Researcher: The residue that catches my eye is an arginine on a loop of the target, just ahead of two threonines. The target is tRNA-uridine aminocarboxypropyltransferase from Pseudobdellovibrionaceae, possibly just one domain.

Its sequence is: MNQPFSRKRKTINPCPTCFLHRQRCICDSIPKLDLKTRLSLIIHAKEMKRTTNTGRLALQALTNSQMIVRGSTTERVDLSSLLDPNYETYVLFPSDDALNLEDLQPQKPVQLIVSDGNWRQASKLNTRHPELGHLPRVKIGAANTAKYHLRKEHFSEGLSTLEAIALAFRIVEGEAVGDSLLALYHKKLTATLEGRGVNLEK

The starting 78-residue minibinder is: HQERRELEEELAILYEEFRELEEIIDMVEDGKGGDPRVRAFLERNGISDDEDVLDELREELEIIRMMIALKSYILAAQ

Computed backbone of the complex, before any changes:
């Protein structure tokens, strides 16, 4: 194993915005993207302090975005903001019955609901919240994921949240927007790995 | 050609590590944290029961995702 897992290098007192070590902070590199497409990120409360979380970084870049926190012990999650009729609302979820995002011809601005967490937890969310269960699902087409992941049959459920958002926004808002988000993701992963002692340079 | 092959070999190892860790996380989420395979994995990686085990495992999974993404990006940029 040439890259041992190290639990000892967690970031102490991280930047409150990008959650990196303060010496590796990337906040000056976060783009500000004012877009018609809305991102609605559903995030588990335990992810709110995880320094490797990438989905929250998308919220910093996308001004038309919102966060819905779930997984507190006793509460109903208020999902009413997801039912805005001014948007065509889709859940980004790579199920077999999902439409390819590339094929949409929306009549209104798009809202993308993204659940931060693994796909099993996203599936349980659909079961618990019938109002989400009736929303159409979209996925990123295989050609667009293959562009960045050569072994996709082993990794189809493994995209980081920001990576998935970037690829989706590349489709719905265009290459310049998506590439700005991918560049942000790349800065986050590089800074995170360097903070963990992974040597990325020769 | 040699550099590309080395990256592909590194990715194969990372994909195997990713798949193993996903299975461990799934087992812990399903209440099977006592399974010998899970216990061996936690011991091998220095994860004690006095930590939030799922939080630690999910953090490591994200690190593996990031390494896979970095190496995949390098290959795609060829």
């Amino acid at each position: 194993m040439n890259q041992p897992f190290s639990r000892k290098r967690k970031t102490i007192n991280p930047c409150p915005t990008c959650f990196l070590h303060r010496q590796r902070c990337i906040c000056d590199s976060i783009p500000k993207l004012d877009l018609k497409t809305r991102l609605s990120l559903i995030i588990h409360a335990k992810e709110m302090k995880r320094t490797t979380n990438t989905g929250r970084l998308a919220l910093q870049a996308l001004t038309n975005s919102q966060m819905i926190v779930r997984g507190s012990t006793t509460e109903r999650v208020d999902l009413s903001s997801l039912l805005d009729p001014n948007y065509e609302t889709y859940v980004l979820f790579p199920s077999d019955d999902a439409l390819n995002l590339e094929d949409l011809q929306p009549q209104k601005p798009v809202q993308l609901i993204v659940s931060d967490g693994n796909w099993r937890q996203a599936s349980k969310l659909n079961t618990r919240h019938p109002e989400l269960g009736h929303l159409p699902r979209v996925k990123i087409g295989a050609a667009n994921t293959a562009k960045y992941h050569l072994r996709k049959e082993h990794f189809s459920e493994g995209l980081s949240t920001l990576e998935a958002i970037a690829l989706a926004f590349r489709i719905v808002e265009g290459e310049a927007v998506g590439d700005s988000l991918l560049a942000l993701y790349h800065k986050k992963l590089t800074a995170t790995l360097e903070g963990r002692g992974v040597n990325l340079e020769k | 050609h040699q550099e590309r092959r080395e990256l592909e070999e590194e990715l194969a190892i990372l994909y195997e590590e990713f798949r193993e860790l996903e299975e461990i996380i799934d087992m812990v989420e399903d209440g099977k944290g006592g399974d010998p395979r899970v216990r061996a994995f936690l011991e091998r990686n220095g994860i004690s029961d006095d930590e939030d085990v799922l939080d630690e495992l999910r953090e490591e999974l994200e690190i593996i995702r990031m390494m896979i993404a970095l190496k995949s990006y390098i290959l795609a940029a060829q």

Modeller: That is the target's Arg50, facing the binder's third helix. Every structure and binding effect here is predicted from modelled interfaces, not measured.

Researcher: How would binding shift if the binder took on Phe18Glu/Asp26Gly/Ile68Pro/Leu70Ile? In order, those residues meet the target's Gly158, Arg120, Phe155, and Leu189 with Leu200.

Modeller: It is predicted to weaken. Ile70 keeps Leu189, the other swapped positions lose contact, and the binder moves. Proline probably disrupts the third helix, though any of the swaps could contribute.

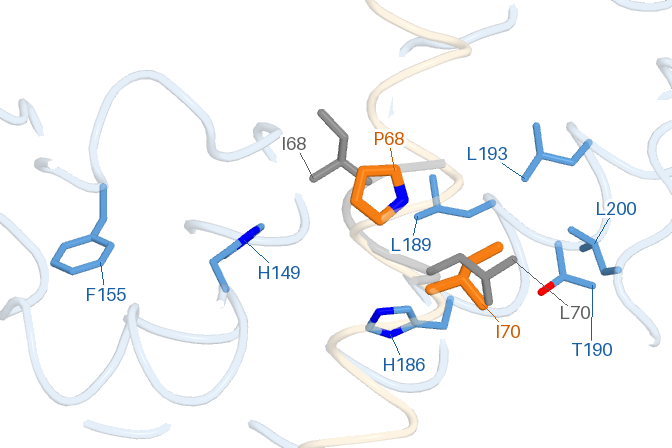
Leu70Ile and Ile68Pro near Leu189, Leu200 and Phe155, with old side chains gray, new ones orange and target residues blue. The close-ups each come from a single predicted structure, whose polar contacts are dashed; some don't hold up in repeat predictions, and the text doesn't count them.

Researcher: How does Asn45Arg/Tyr73Asp compare with the best design so far? Asn45 has no lasting contact, and Tyr73 rests on the target's His186.

Modeller: Its predicted affinity is a close match, so the starting design stays. Arg45 makes a backbone hydrogen bond to the target's Lys8 but sits near the like-charged Arg7, while Asp73 only grazes Lys147 and Tyr148. Gains and losses may cancel.

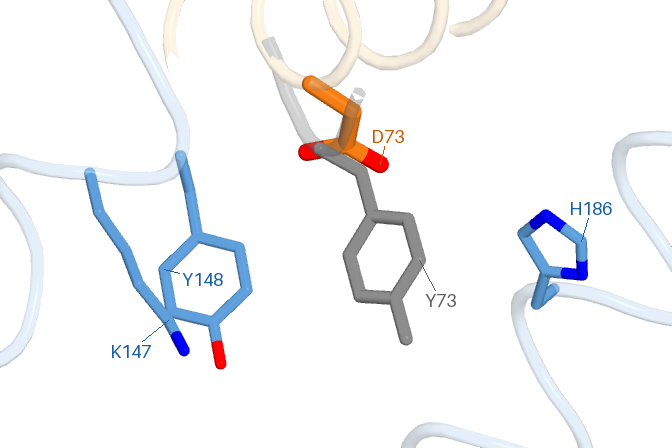
Tyr73Asp with the target's Lys147, Tyr148 and His186.

Researcher: Would skipping Ala69Leu/Tyr73Met mean missing a better binder? Ala69 lies against the target's Tyr185, and Tyr73 against His186.

Modeller: No, predicted binding declines. Leu69 adds Leu189 and Met73 keeps His186, but the binder's Met66 and Ser72 lose Thr52 and His149. The bulkier leucine may wedge the helix away.

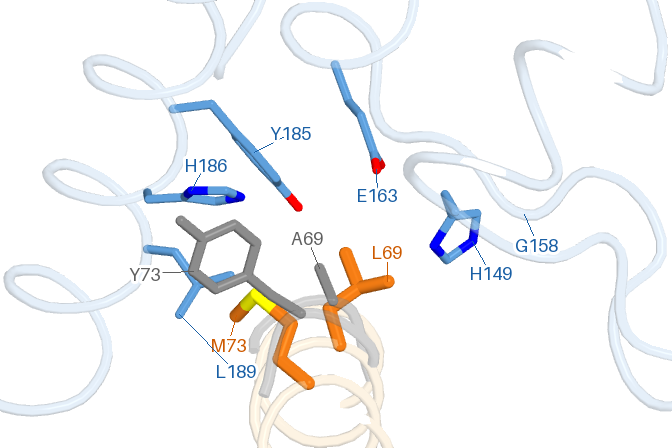
Ala69Leu and Tyr73Met with the target's Tyr185, His186 and Leu189.

Researcher: Assume Asp26Thr/Glu62Arg. Asp26 pairs with the target's Arg120, while Glu62 touches Thr52 and hydrogen-bonds to Ser160. Does binding drop?

Modeller: No, it is predicted to stay level, and neither swap is kept. Thr26 loses Arg120. With the binder repositioned, Arg62 lies near the like-charged Arg50 but forms a salt bridge to the target's Glu47, which may compensate.

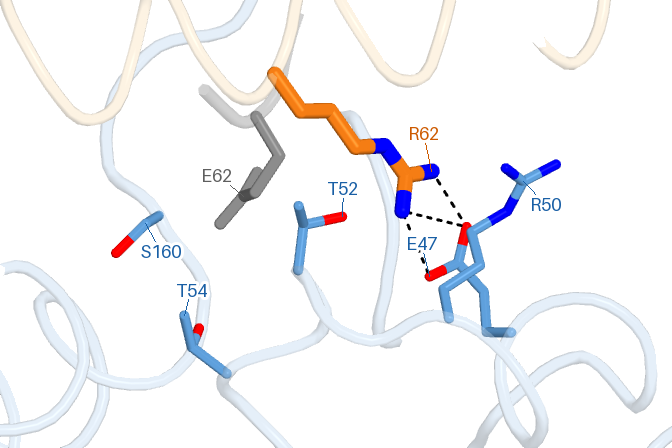
Glu62Arg with the target's Glu47, Arg50, Thr52 and Ser160.

Researcher: Describe how Glu9Arg/Arg65Lys binds. Glu9 is away from the interface. Arg65 hydrogen-bonds to the backbone of the target's Gly158 and lies against Ser160.

Modeller: More tightly, by prediction, so it becomes the best design so far. Lys65 gives up the hydrogen bond and nestles against Gly158 and Leu159, while the binder's Glu59 gains a salt bridge to Arg50. Arg9 makes no steady contact. The slimmer lysine may fit better, but the two swaps cannot be separated.

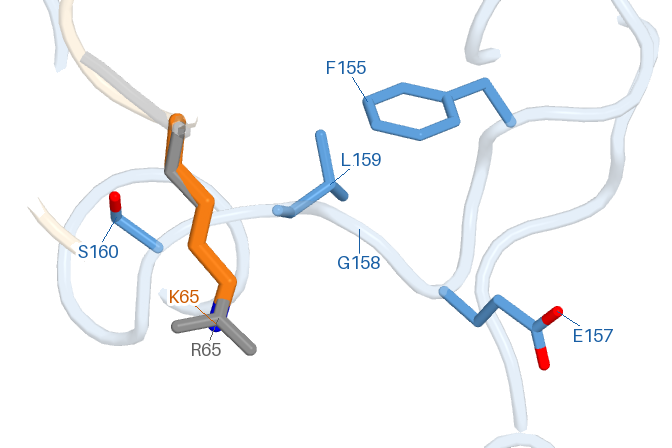
Arg65Lys with the target's Gly158, Leu159 and Ser160.

Researcher: True or false: Tyr15Trp/Glu17Ile/Phe18Ala/Glu62Leu binds less tightly. Tyr15 now skims the target's His154 and Phe155, Glu17 brushes Met1, Phe18 covers Gly158, and Glu62 touches Thr52.

Modeller: True, predicted binding is far weaker. Trp15 leans on His154 and Leu62 keeps Thr52, but Ile17 and Ala18 reach nothing, and the displaced binder loses contacts with Arg120. Removing the phenylalanine ring and putting leucine in a polar patch are both plausible causes.

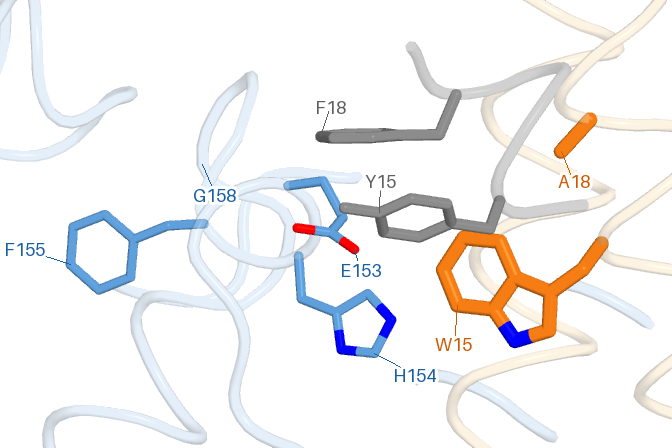
Tyr15Trp and Phe18Ala with the target's His154, Phe155 and Gly158.

Researcher: What would Ile13Trp/Asp55Asn/Lys65Pro/Leu70Met do to binding? Ile13 has no partner, Asp55 pairs with the target's Arg50, Lys65 meets Gly158 and Leu159, and Leu70 meets Leu189.

Modeller: It is expected to weaken greatly. Trp13 finds the target's Gln3, Pro4 and Phe5, and Met70 spreads toward Leu193 and Leu200. However, Asn55 and Pro65 hardly reach the target, and the binder shifts. A proline in mid-helix likely outweighs the added packing.

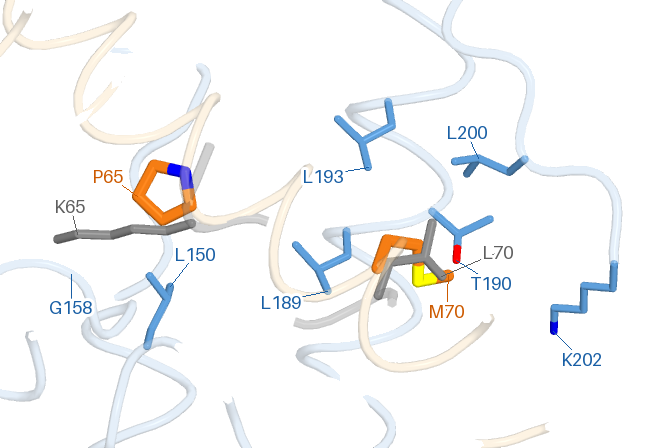
Leu70Met and Lys65Pro with the target's Leu189, Leu193, Leu200 and Gly158.

Researcher: How does the affinity of Glu6Arg/Arg58Met compare? Glu6 makes no steady contact, and Arg58 only brushes the target's Arg50 and Gln121.

Modeller: It outperforms the best design so far in the prediction, and both swaps carry forward. Met58 settles against Arg50 and Asn118, while Arg6 just skims Glu201 and Lys202. Methionine can lie along an arginine without repelling it, which may explain the gain, though Arg6 could share the credit.

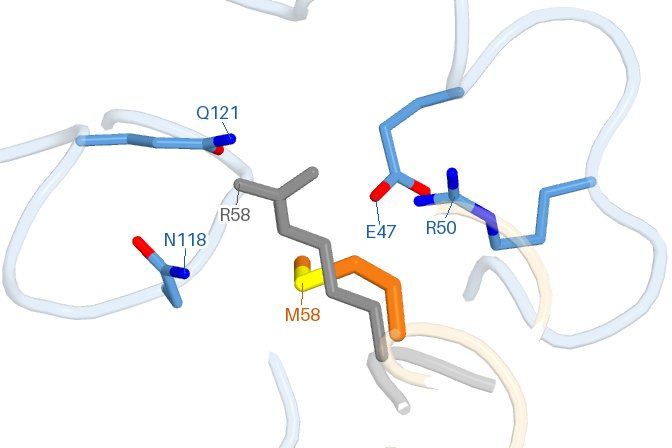
Arg58Met with the target's Arg50, Asn118 and Gln121.

Researcher: Would I miss a better binder by dropping Arg4Leu/Glu59Val/Lys65Asp/Ala76Gly? Glu59 pairs with the target's Arg196, Lys65 rests on Gly158, and the other two have no partners.

Modeller: No, predicted binding falls steeply. Val59 scarcely reaches Thr52 and Arg196, Asp65 pairs with Arg151, and the binder moves. Leu4 and Gly76 remain out of contact. Losing an acid among the target's arginines is a likely cost, though it is not isolated.

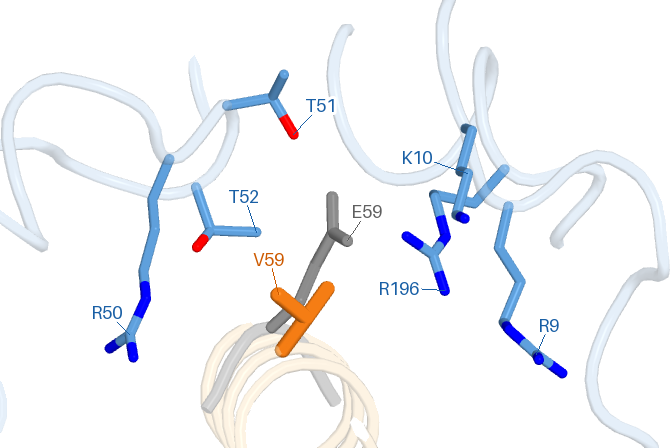
Glu59Val with the target's Arg50, Thr52 and Arg196.

Researcher: Suppose we introduce Gly46Ala/Leu75Ile, in a binder loop and late in the third helix. Neither position now holds a contact. Does binding fall?

Modeller: No, it is predicted to hold steady, and the swaps are set aside. Neither new side chain engages the target, which probably explains the indifference.

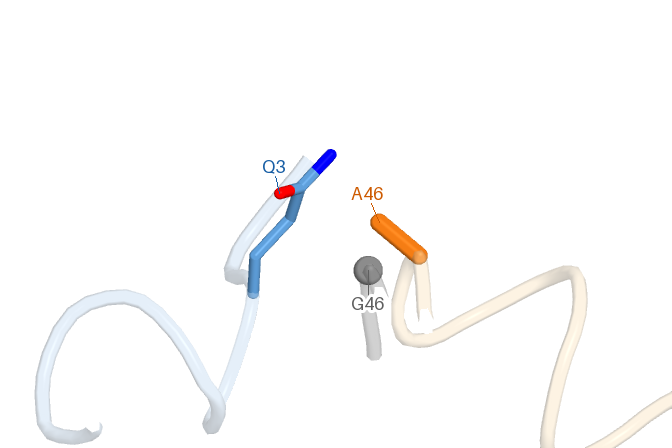
Gly46Ala with the target's Gln3.

Researcher: Describe binding for Gly46Ala/Lys65His/Leu70Tyr/Leu75Phe. Lys65 sits on the target's Gly158 and Leu70 on Leu189, while Gly46 and Leu75 are free.

Modeller: It is modelled as weaker. His65 hydrogen-bonds to the Gly158 backbone, Tyr70 trades Leu189 for Thr190, Leu193 and Leu200, and Phe75 reaches Leu150. Ala46 stays free. Meanwhile the binder's Phe18, Asp30 and Asp55 lose Gly158, Arg120 and Lys10, so the new rings may disturb the overall fit.

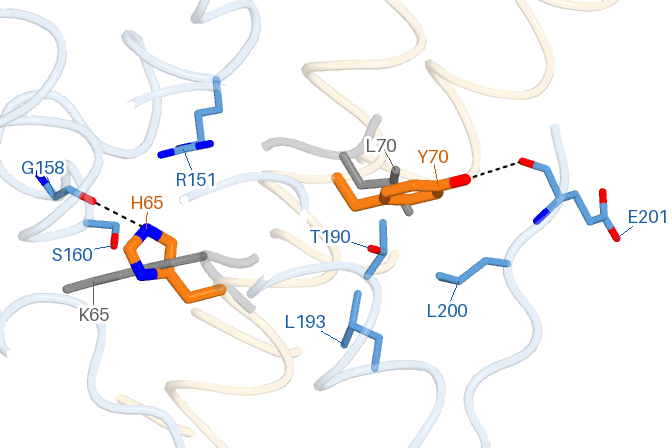
Lys65His and Leu70Tyr with the target's Gly158, Ser160, Leu193 and Leu200.

Researcher: True or false: Glu10Arg/Leu54Tyr/Asp55Val/Ile74Arg binds less tightly. Asp55 forms salt bridges with the target's Lys10 and Arg50, Ile74 grazes Glu201, and the other two have no partners.

Modeller: False, predicted binding is tighter, and all four swaps carry forward. The binder's Arg10 lies along the target's Lys202, Arg74 hydrogen-bonds to the Leu200 backbone, and Tyr54 skims Lys46 and Gln121. Val55 packs against Lys46 and Lys49. The binder's Glu51 picks up Arg7 and Lys10, and its Asp52 picks up Lys49, so neighbouring acids may cover for the lost aspartate. No single swap can be credited.

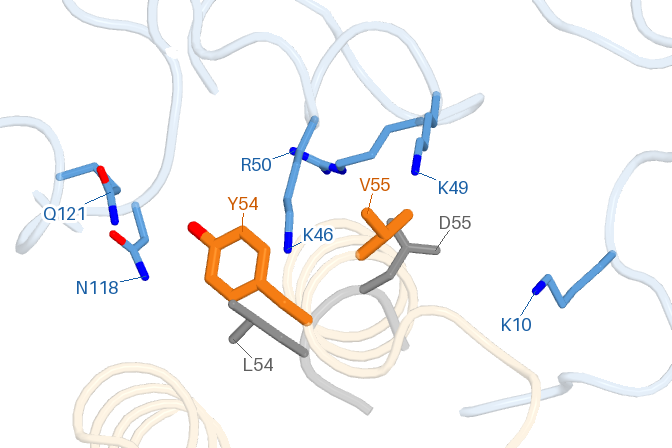
Asp55Val and Leu54Tyr with the target's Lys46, Lys49, Arg50 and Gln121.

Researcher: How would binding shift with Glu59Asp/Leu75Ala? Glu59 now pairs with the target's Arg50 and Arg196 and hydrogen-bonds to Thr51 and Thr52, backbone included. Leu75 is free.

Modeller: It is predicted to weaken sharply. Asp59 keeps Arg196 and a Thr52 hydrogen bond and gains Lys10, but loses the Arg50 salt bridge, Thr51 and the backbone bonds. Ala75 merely brushes Leu150. Aspartate has the same charge but is one carbon shorter, so reach probably matters.

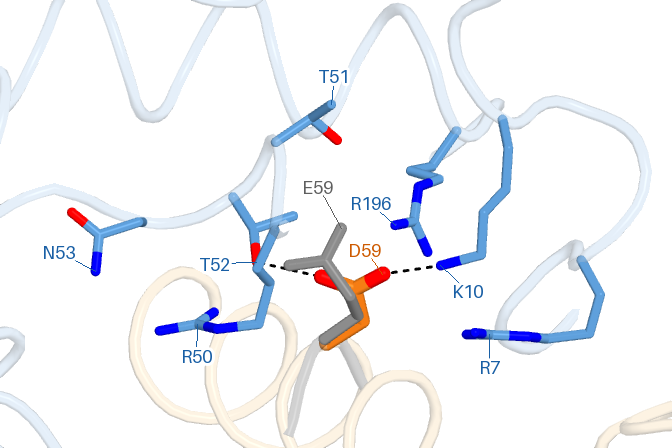
Glu59Asp with the target's Arg50, Thr51, Thr52 and Arg196.

Researcher: How does Glu62Ala/Lys71Gly compare? Glu62 pairs with the target's Arg50, touches Thr52 and hydrogen-bonds to Ser160. Lys71 bonds to the Lys202 backbone.

Modeller: Its predicted affinity falls short. Ala62 retains only Thr52, and Gly71 hardly reaches Leu200. Both swaps remove polar links, and glycine may also loosen the helix.

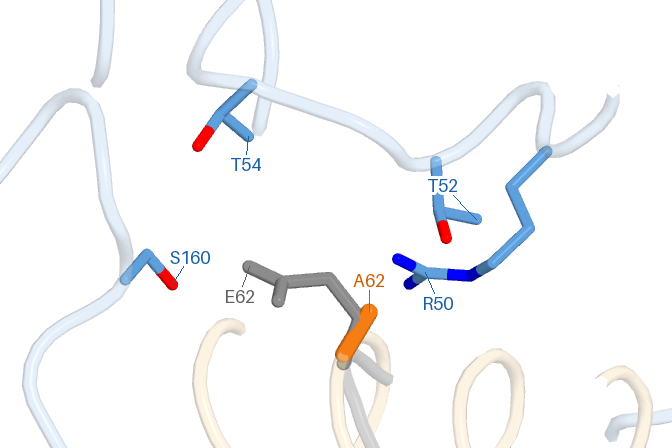
Glu62Ala with the target's Arg50, Thr52 and Ser160.

Researcher: Would leaving out Arg10Gln/Tyr15Met cost me a better binder? Those residues rest on the target's Lys202 and Phe155, respectively.

Modeller: No, predicted binding is about the same, so the best design so far stands. Gln10 only grazes Lys202 and Met15 loses contact, suggesting that these first-helix contacts contribute little.

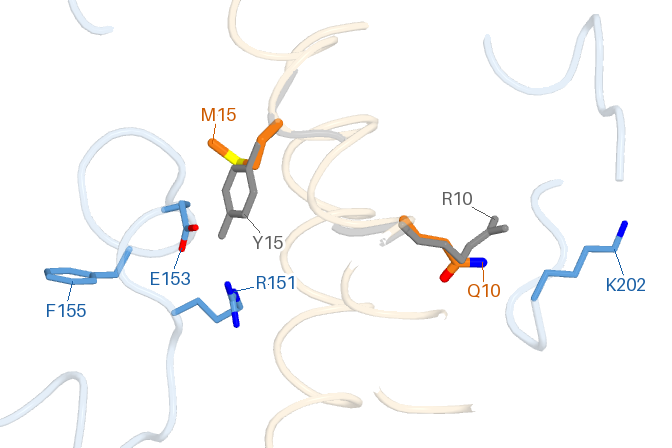
Tyr15Met and Arg10Gln with the target's Phe155 and Lys202.

Researcher: Assume Glu60Phe/Ile68Trp. Glu60 pairs with the target's Arg7 and Arg196 and touches Phe5, while Ile68 rests on Phe155. Does binding drop?

Modeller: Yes, it is predicted to drop. Phe60 keeps only Phe5, and Trp68 finds no stable partner. Aromatic bulk apparently replaces neither the salt bridges nor the isoleucine's fit.

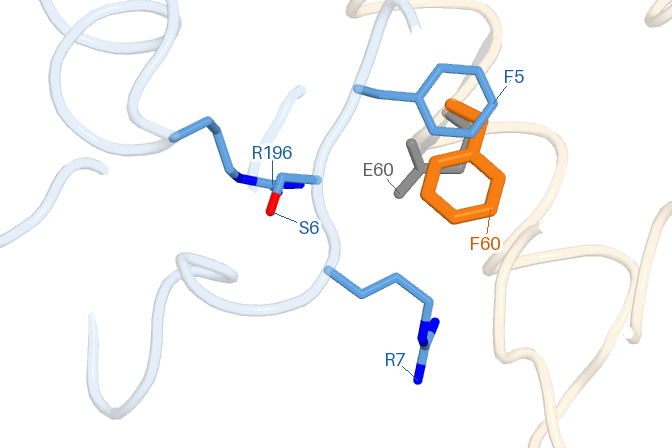
Glu60Phe with the target's Phe5, Arg7 and Arg196.

Researcher: Describe how Phe18Leu/Glu56Asp binds. Phe18 covers the target's Phe155 and Gly158, and Glu56 pairs with Arg7 and Lys10.

Modeller: More weakly, by prediction. Leu18 only skims Gly158, and Asp56 loses its partners. Both replacements are probably too small to span the gap.

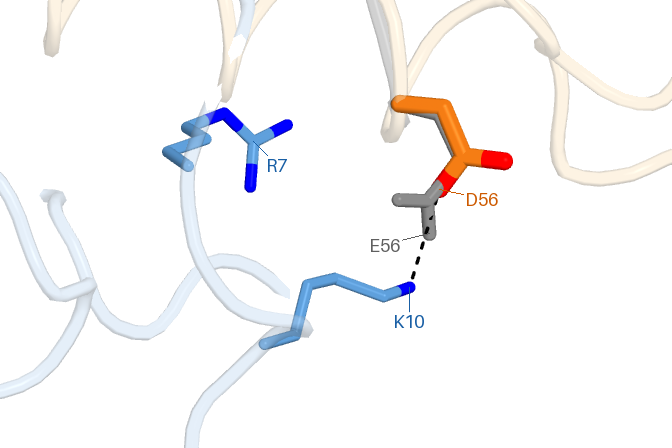
Glu56Asp with the target's Arg7 and Lys10.

Researcher: Which design is best overall, and what does this target want?

Modeller: The one carrying Glu6Arg/Glu9Arg/Glu10Arg/Leu54Tyr/Asp55Val/Arg58Met/Arg65Lys/Ile74Arg. It is predicted to bind far better than the start, with a confidently modelled interface.

Its sequence is: HQERRRLERRLAILYEEFRELEEIIDMVEDGKGGDPRVRAFLERNGISDDEDVYVELMEELEIIKMMIALKSYRLAAQ

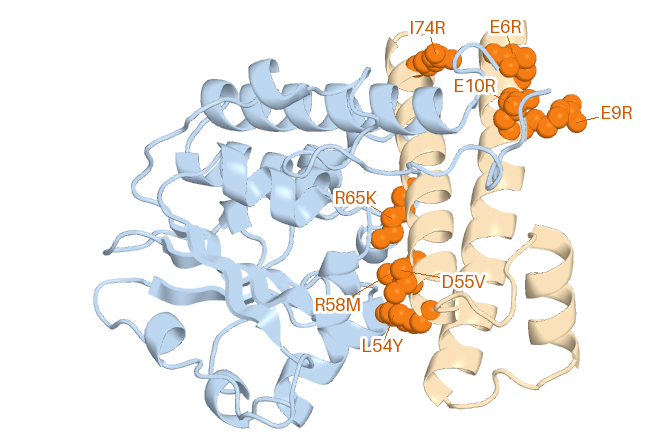
The final complex, target pale blue and binder pale orange, with side chains changed from the start as orange spheres.

Modeller: The predictions favor glutamates at binder positions 56, 59, 60 and 62, long enough to reach the target's Arg7, Lys10, Arg50 and Arg196. The case is strongest for Glu59, which also bonds to Thr51 and Thr52. Uncharged Val55 and Met58 lie along the target's basic side chains nearby, while acids on the first helix meet Arg120.

Further along, the favored designs keep the binder's Phe18 and Ile68 against Phe155, Lys65 against Gly158, and a small Ala69 against Tyr185. Met66 and Leu70 cover the target's hydrophobic patch around Leu189, and Lys71 and Arg74 bond to the backbone of its tail.

The predictions disfavor proline in the third helix, shortened glutamates, a smaller residue at 18 and extra bulk at 68 to 70. Since the swaps come in groups, each of these preferences remains an inference.